The target is an anti-sigma-factor antagonist from Gammaproteobacteria, or possibly one domain of it. The site was a mostly helical surface with a short adjoining loop, and the binder was an antibody Fv.

Target sequence: MANIFYISLPERFDFYHHKKFTNDYQKAFLEEDIKHLVLDFSRVLYIDSSALGMMVLLHRKALERQISTAIRGLHGQAEEIINIANMGRLYLVERDV

Starting design: VH: QVQLQESGPGLVKPSETLSLTCTVSGFTDDFYPWHWVRQAPGKGLEWLGVIIGGHDTHYNTPFTSRLTISVDTSKNQFSLKLSSVTAADTAVYYCARPGDGGLEHWGQGTLVTVSS VL: EIVLTQSPDFQSVTPKEKVTITCRASQSVSSKLHWYQQKPDQSPKLLIKHASTLESGIPSRFSGSGSGTDFTLTINSLEAEDAATYYCQQNYLLKSTFGQGTKLEIK

The two are predicted to dock like this:
């Protein structure tokens, strides 16, 4: 099956995480067989609009490389914000980990 | 350093569309959300809306039918259009960008007067 | 909509005294509450982020506290340059709101 790359997000996924987040997905793009990229929200308690912007940018770059994007482990405030921002248009929202 | 500068007509006639541009100078990443905030003379700050990722817009409820925020990434610019203006829309308009949590960077503001 | 109510609306304060401004949210905003200073004819300036974190370059006489619905901005030993209007702002979800403002004047 296609290779899946997981990015584990921190408790606080916000502006300060942007450099690490960018580094992590750039590493994913170096994998030759990568087809699916999954953001793991299981630890995320806090998210802001800068993080949403980072997710949109990641999706755009992944789409250019024919890599699908997904989210798992949504809960609490992060789930509410992801729904309000309609991120399901860009990321497949998985129900269970 | 990131710098924001609002530009556009200072005078707009009632019932017309107010149109402003915010030009971003300095280095910036593509992920920042872009905000518009206004302040009527002698009044408080009023948040207007945000555009996230170049397409996802969220507007303050009273403005949802009249407000459009858009981005031109090729020019490092984002725009505000407010249709059907009245004298109540006379204000200083600010563009702003968040940092960690709050709106860290603000333009200098531009006064738009709505008058016949 | 999350409404932020500041108190007081206006305060005349003697230099070197302690000033306290409150912001009450109509529902919990967790720690997503920020404070701004605005002087006449200037853009707002971020003072405090995340309820209690001092923004870089802001004097240590400014501090913030609170979470949930009740927040406080404190100015210890007020200086003349602190005469300004102060705003709280929440960004708990994607739509933000500002408080109505608190104007501080120097006696």
């Amino acid at each position: 099956m296609a290779n899946i790359f997981y990015i584990s997000l921190p408790e606080r996924f916000d502006f300060y995480h942007h450099k690490k987040f960018t580094n992590d997905y750039q590493k994913a793009f170096l994998e030759e067989d990568i087809k699916h990229l999954v953001l793991d929200f299981s630890r995320v308690l806090y998210i802001d609009s800068s993080a949403l912007g980072m997710m949109v940018l990641l999706h755009r770059k992944a789409l250019e490389r024919q890599i699908s994007t997904a989210i798992r482990g949504l809960h609490g405030q992060a789930e509410e914000i992801i729904n309000i921002a309609n991120m399901g248009r860009l990321y497949l929202v998985e129900r269970d980990v | 350093q990131v710098q924001l500068q609002e530009s556009g007509p200072g005078l707009v006639k009632p019932s017309e569309t107010l149109s402003l541009t915010c030009t971003v100078s300095g280095f910036t990443d593509d992920f920042y959300p872009w905000h518009w905030v206004r302040q009527a003379p002698g009044k408080g700050l009023e948040w207007l809306g945000v555009i996230i990722g170049g397409h996802d817009t969220h507007y303050n409820t009273p403005f949802t039918s009249r407000l459009t925020i858009s981005v031109d990434t090729s020019k490092n610019q984002f725009s505000l259009k407010l249709s059907s203006v009245t004298a109540a829309d006379t204000a200083v308009y600010y563009c702003a960008r968040p940092g960690d949590g709050g709106l860290e960077h603000w333009g200098q503001g531009t006064l738009v007067t709505v008058s016949s | 909509e999350i409404v932020l109510t500041q108190s007081p609306d206006f305060q005349s304060v003697t230099p070197k005294e302690k000033v306290t401004i409150t912001c009450r949210a109509s529902q919990s905003v967790s720690s997503k509450l920020h404070w701004y200073q605005q002087k006449p004819d200037q853009s707002p300036k971020l003072l405090i982020k995340h309820a209690s974190t001092l923004e870089s370059g802001i004097p240590s006489r400014f501090s913030g506290s609170g979470s949930g619905t009740d927040f406080t901005l404190t100015i210890n030993s007020l200086e003349a340059e602190d005469a300004a209007t102060y705003y709280c702002q929440q960004n708990y979800l994607l739509k933000s709101t500002f408080g109505q403002g608190t104007k501080l004047e120097i006696k």

All structures and binding outcomes here were predicted from modeled complexes, and none was measured. Numbering runs sequentially along each chain rather than following an antibody scheme, and residues without a chain label belong to the target. Each design was compared with the best so far, called the parent sequence.

## Design 1: heavy-chain H55E/H58L

The predicted outcome of heavy-chain H55E/H58L was improved engagement of the target. Within CDR-H2, the glutamate kept histidine's contact with Val56 and added a salt bridge to Arg89, while the leucine took over the packing against Ile84. Heavy-chain Asp56 also paired with Arg89. Charge complementarity may have helped, but neither substitution was tested alone. Both were carried forward.

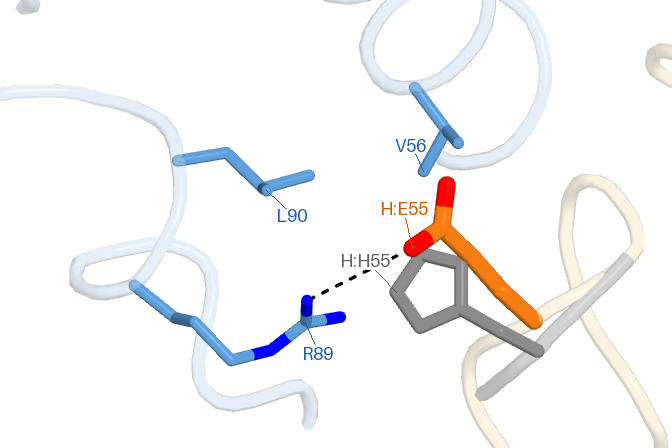
Heavy-chain H55E, with the old side chain in gray, the new one in orange, and target Val56, Arg89 and Leu90 in blue. The close-ups each come from a single predicted structure, whose polar contacts are dashed; a bond that most other predictions lack is treated as absent in the text.

## Design 2: heavy-chain P98T

For heavy-chain P98T, the computed verdict was an improved binder. This CDR-H3 proline had only grazed Ser49, and threonine merely brushed Ser49 and Ser50. Next door, however, heavy-chain Gly99 gained a backbone hydrogen bond to Ser50, suggesting that removing the proline ring let the loop settle differently. Among other shifts, light-chain Tyr92 gained a hydrogen bond to Gln77 and heavy-chain Glu55 lost its Arg89 bridge. The threonine joined the parent sequence.

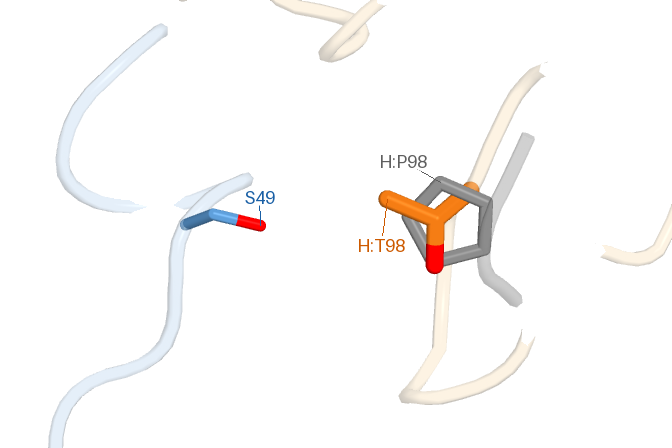
Heavy-chain P98T beside target Ser49.

## Design 3: heavy-chain E55D

With heavy-chain E55D, predicted affinity held about level. The shorter acid gave up glutamate's packing against Val56 and formed a salt bridge with Arg89, plausibly an even trade. The parent sequence kept glutamate.

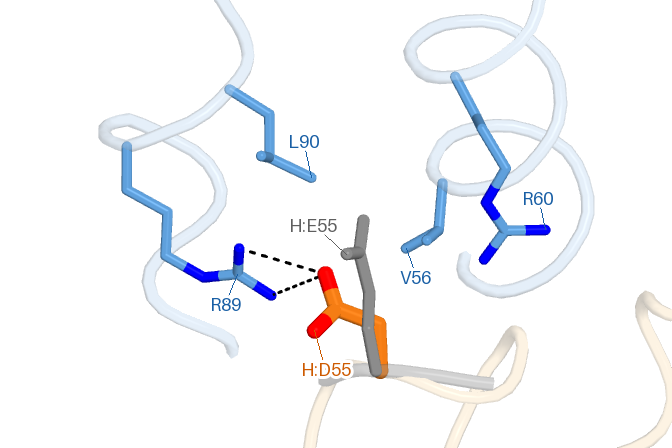
Heavy-chain E55D with target Val56, Arg60, Arg89 and Leu90.

## Design 4: heavy-chain Y32P

Heavy-chain Y32P brought a large loss in modeled engagement. The CDR-H1 tyrosine had rested against Phe15, and the variant could not be placed reliably on the target. Proline removes an aromatic ring and constrains the backbone, and either effect could have been responsible. Tyrosine stayed.

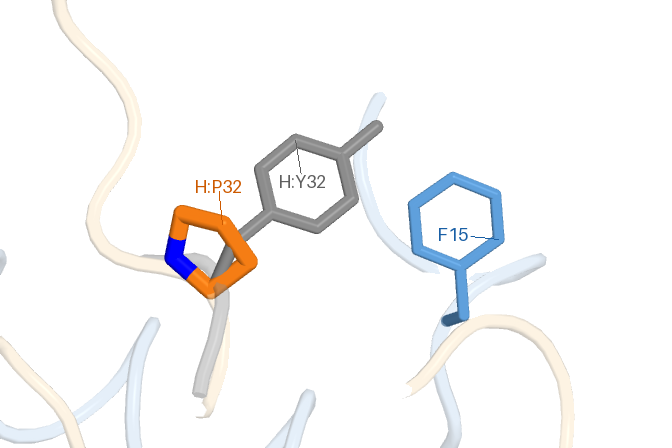
Heavy-chain Y32P next to target Phe15.

## Design 5: heavy-chain D100F

The heavy-chain D100F variant was predicted to be a severely impaired binder. Both side chains lay against Phe15 and Tyr16, but only the CDR-H3 aspartate hydrogen-bonded to Tyr16. That bond apparently mattered more than relief from the nearby negative charge of Asp48, although contacts also shifted elsewhere, with heavy-chain Phe31 leaving Ser50. The substitution was dropped.

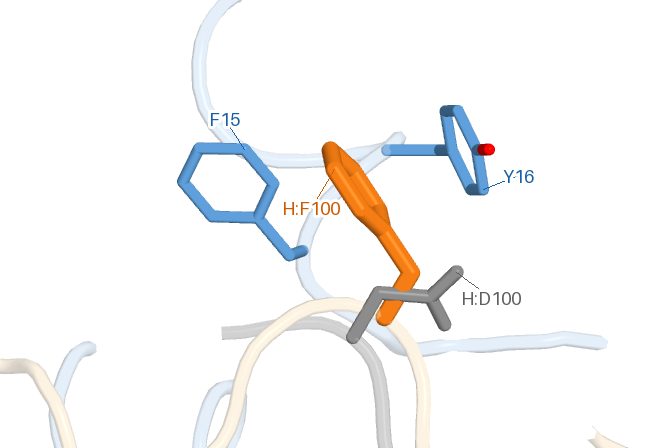
Heavy-chain D100F with target Phe15 and Tyr16.

## Design 6: light-chain L94I

As a result of light-chain L94I, predicted affinity fell sharply. The CDR-L3 leucine had touched Ser49, Leu52, Ile81 and Ala85, and isoleucine kept all but Ala85. Light-chain Tyr92 also lost a hydrogen bond to Gln77. These modest changes hardly explained so large a drop, though branching next to the backbone may have fitted poorly here. Leucine was retained.

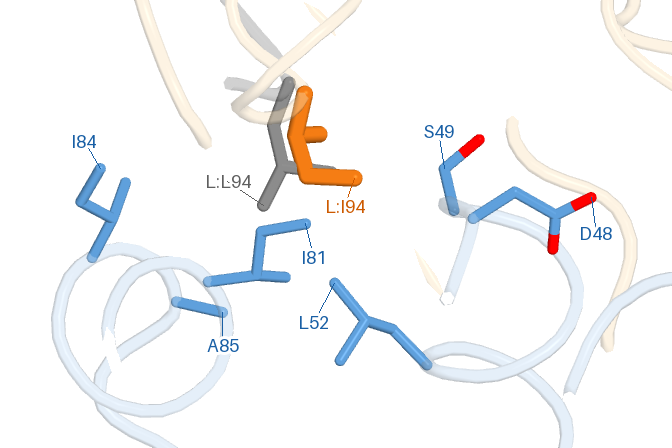
Light-chain L94I among target Ser49, Leu52, Ile81 and Ala85.

## Design 7: light-chain K32A

The computed outcome of light-chain K32A was a large loss of engagement. From CDR-L1, lysine had lain against Tyr46 and donated a hydrogen bond to the backbone of Ile47. Alanine scarcely reached Tyr46 and had no side-chain donor, so an anchor on the target's loop was probably lost. The parent sequence was unchanged.

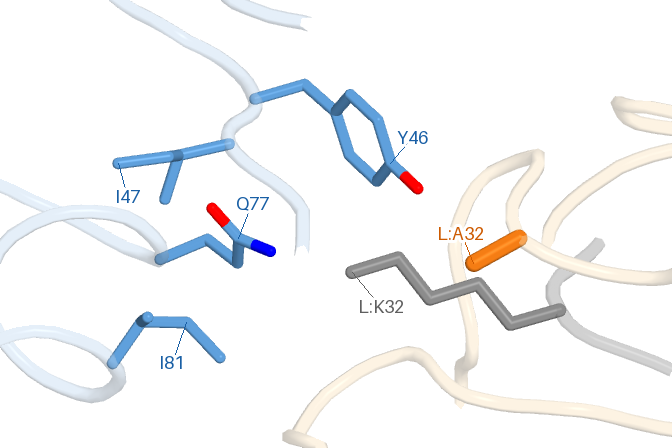
Light-chain K32A with target Tyr46, Ile47, Gln77 and Ile81.

## Design 8: light-chain L94W

For light-chain L94W, the predicted verdict was a greatly impaired binder. Leucine had nestled among Ser49, Leu52, Ile81 and Ala85, whereas tryptophan yielded no trustworthy complex to inspect. Its indole was presumably too bulky for that space, and it was not kept.

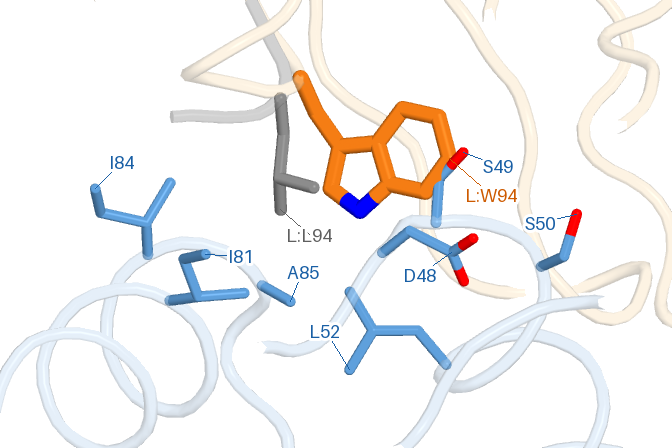
Light-chain L94W laid onto the parent sequence's pose, with target Ser49, Leu52, Ile81 and Ala85.

## Design 9: heavy-chain D56L

With heavy-chain D56L, predicted affinity rose substantially. This CDR-H2 position surrendered its salt bridge with Arg89 and instead packed against Val56 and Met87. Covering those nonpolar side chains was probably worth more than an ion pair competing with water. Heavy-chain Ile52 regained contact with Ser49, while light-chain Leu93 lost Ile81 and light-chain Leu94 lost Ala85, suggesting that the Ala85 contact was itself dispensable. This design became the parent sequence.

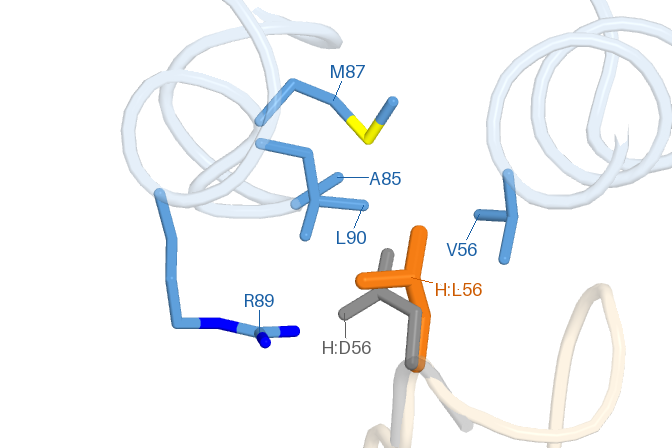
Heavy-chain D56L with target Val56, Met87 and Arg89.

## Design 10: light-chain L93H

Light-chain L93H led to a loss in modeled engagement. The CDR-L3 leucine had leaned on Glu80 and Ile84. Histidine kept Ile84 and hydrogen-bonded to Glu80, while light-chain Tyr92 lost its packing against Gln77. The new bond seemingly did not repay the lost packing, and leucine stayed.

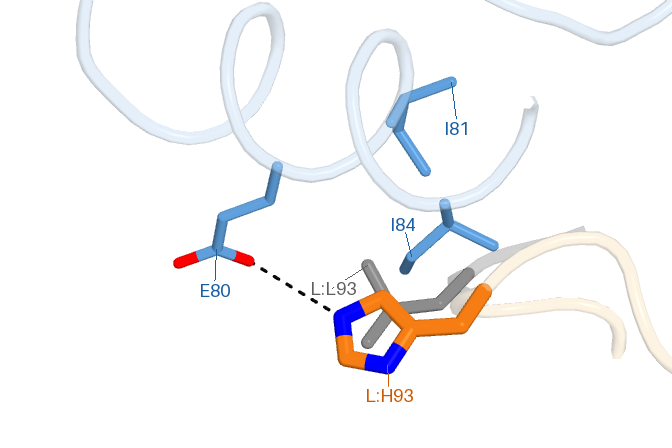
Light-chain L93H beside target Glu80, Ile81 and Ile84.

## Design 11: heavy-chain G99D

Heavy-chain G99D gave a roughly equivalent binder in the prediction. The backbone hydrogen bond to Ser50 survived, and aspartate added contact with Phe15. The cost of partly burying a charge may have offset that gain. The parent sequence kept glycine.

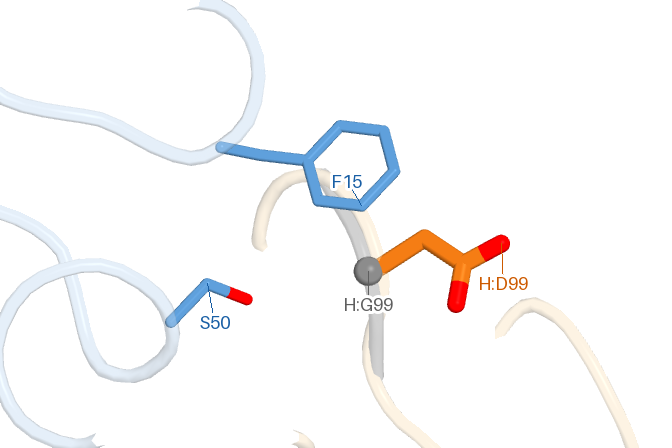
Heavy-chain G99D with target Phe15 and Ser50.

## Design 12: heavy-chain I52L/light-chain L93H

As a result of heavy-chain I52L/light-chain L93H, expected affinity decreased. The new CDR-H2 leucine still met target Leu52 but lost Ser49, and the histidine met Ile84 but not Glu80. Heavy-chain Leu56 also came away from Met87. Because the histidine had already been unfavorable alone, the part played by the heavy-chain substitution remained unclear. Neither was carried forward.

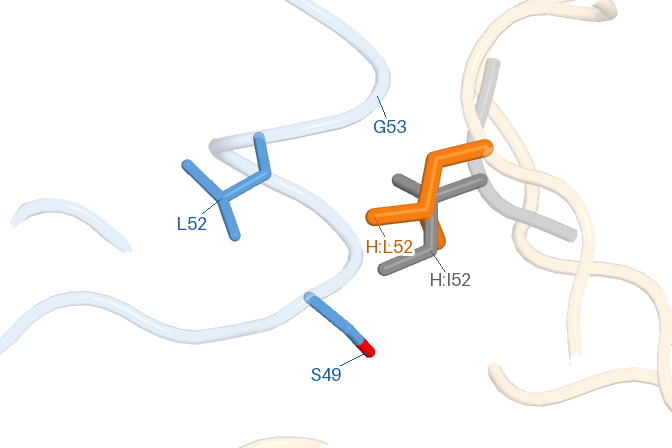
Heavy-chain I52L with target Ser49, Leu52 and Gly53.

## Design 13: heavy-chain L58I/light-chain L94T

The predicted outcome of heavy-chain L58I/light-chain L94T was weaker engagement. The isoleucine exchanged a glancing contact with Ile84 for packing against Ala85, which heavy-chain Leu56 also reached. The smaller, polar threonine only skimmed Ser49, Leu52 and Ile81, where leucine had packed. That loosening was a plausible cause, although the two effects were not separated. Both substitutions were dropped.

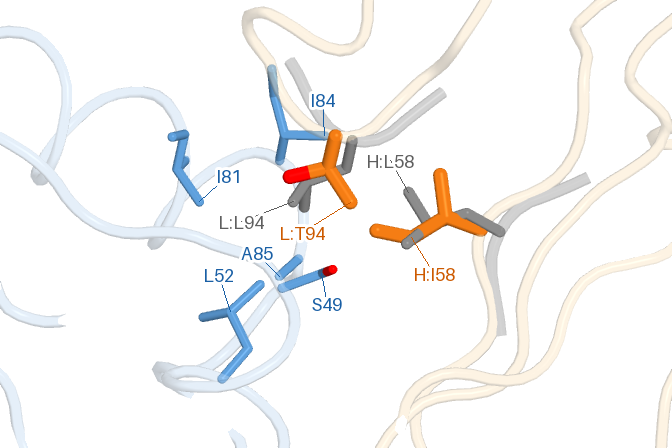
Light-chain L94T and heavy-chain L58I with target Ser49, Leu52, Ile81, Ile84 and Ala85.

## Design 14: light-chain K49E

For light-chain K49E, the computed verdict was an impaired binder. This framework lysine had only brushed Tyr16, and glutamate made no consistent contact, so the contacts explained little. The charge reversal might have acted at longer range. Lysine was retained.

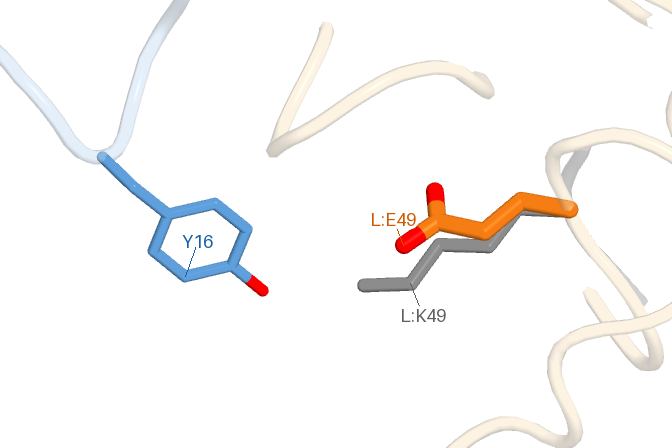
Light-chain K49E near target Tyr16.

## Design 15: heavy-chain F31L

With heavy-chain F31L, predicted affinity dropped steeply. The CDR-H1 phenylalanine had spanned Phe15, His18, Ser50, Gly53 and Met54, whereas leucine reached only His18 and Met54. Among other changes, heavy-chain Asp30 traded packing against Leu57 for a salt bridge with Arg60. A broad, flat ring seemed to cover this patch in a way leucine could not, and phenylalanine stayed.

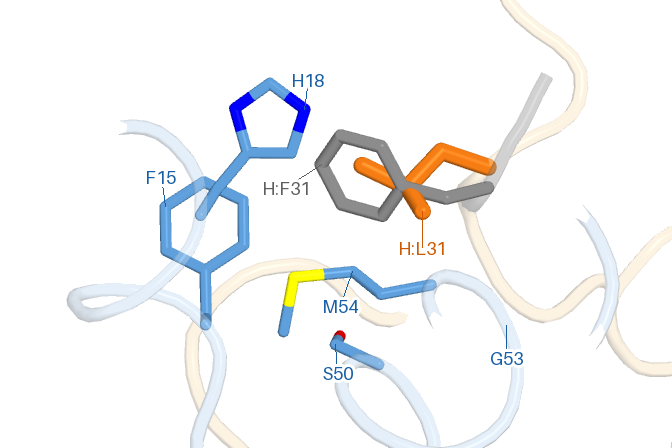
Heavy-chain F31L among target Phe15, His18, Ser50, Gly53 and Met54.

## The resulting sequence and the target's preferences

Design 9, carrying heavy-chain H55E/D56L/H58L/P98T and an unchanged light chain, was the best overall. Its interface was modeled with confidence, and it was predicted to bind far better than the start.

Final sequence: VH: QVQLQESGPGLVKPSETLSLTCTVSGFTDDFYPWHWVRQAPGKGLEWLGVIIGGELTLYNTPFTSRLTISVDTSKNQFSLKLSSVTAADTAVYYCARTGDGGLEHWGQGTLVTVSS VL: EIVLTQSPDFQSVTPKEKVTITCRASQSVSSKLHWYQQKPDQSPKLLIKHASTLESGIPSRFSGSGSGTDFTLTINSLEAEDAATYYCQQNYLLKSTFGQGTKLEIK

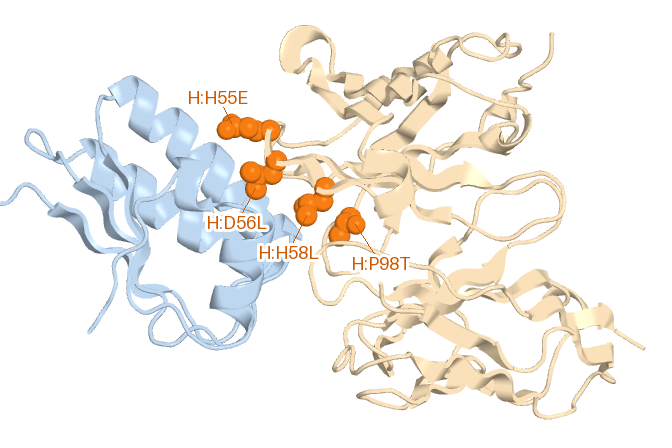
The whole final complex, with the target in pale blue, the binder in pale orange and side chains that differ from the start as orange spheres.

The predictions favored closely fitted hydrophobic side chains over the target's helices. These were aromatic rings at heavy-chain positions 31 and 32 beside Phe15, leucine at heavy-chain 56 against Val56 and Met87, and leucines at light-chain 93 and 94 along the helix bearing Ile81 and Ile84.

Around that packing, they favored specific polar contacts, with light-chain Lys32 reaching the Ile47 backbone and heavy-chain Asp100 bonding to Tyr16. Threonine was preferred to proline at heavy-chain 98. There was latitude at heavy-chain 55, where either acid served near Arg89, and at heavy-chain 99, which bonded through its backbone.

They argued against proline at heavy-chain 32, trimming heavy-chain Phe31 or light-chain Lys32, putting phenylalanine at heavy-chain 100, and reversing the charge of light-chain Lys49. They also disfavored bulky or beta-branched replacements for light-chain Leu94, and polar contacts in place of leucine packing at heavy-chain 56 or light-chain 93.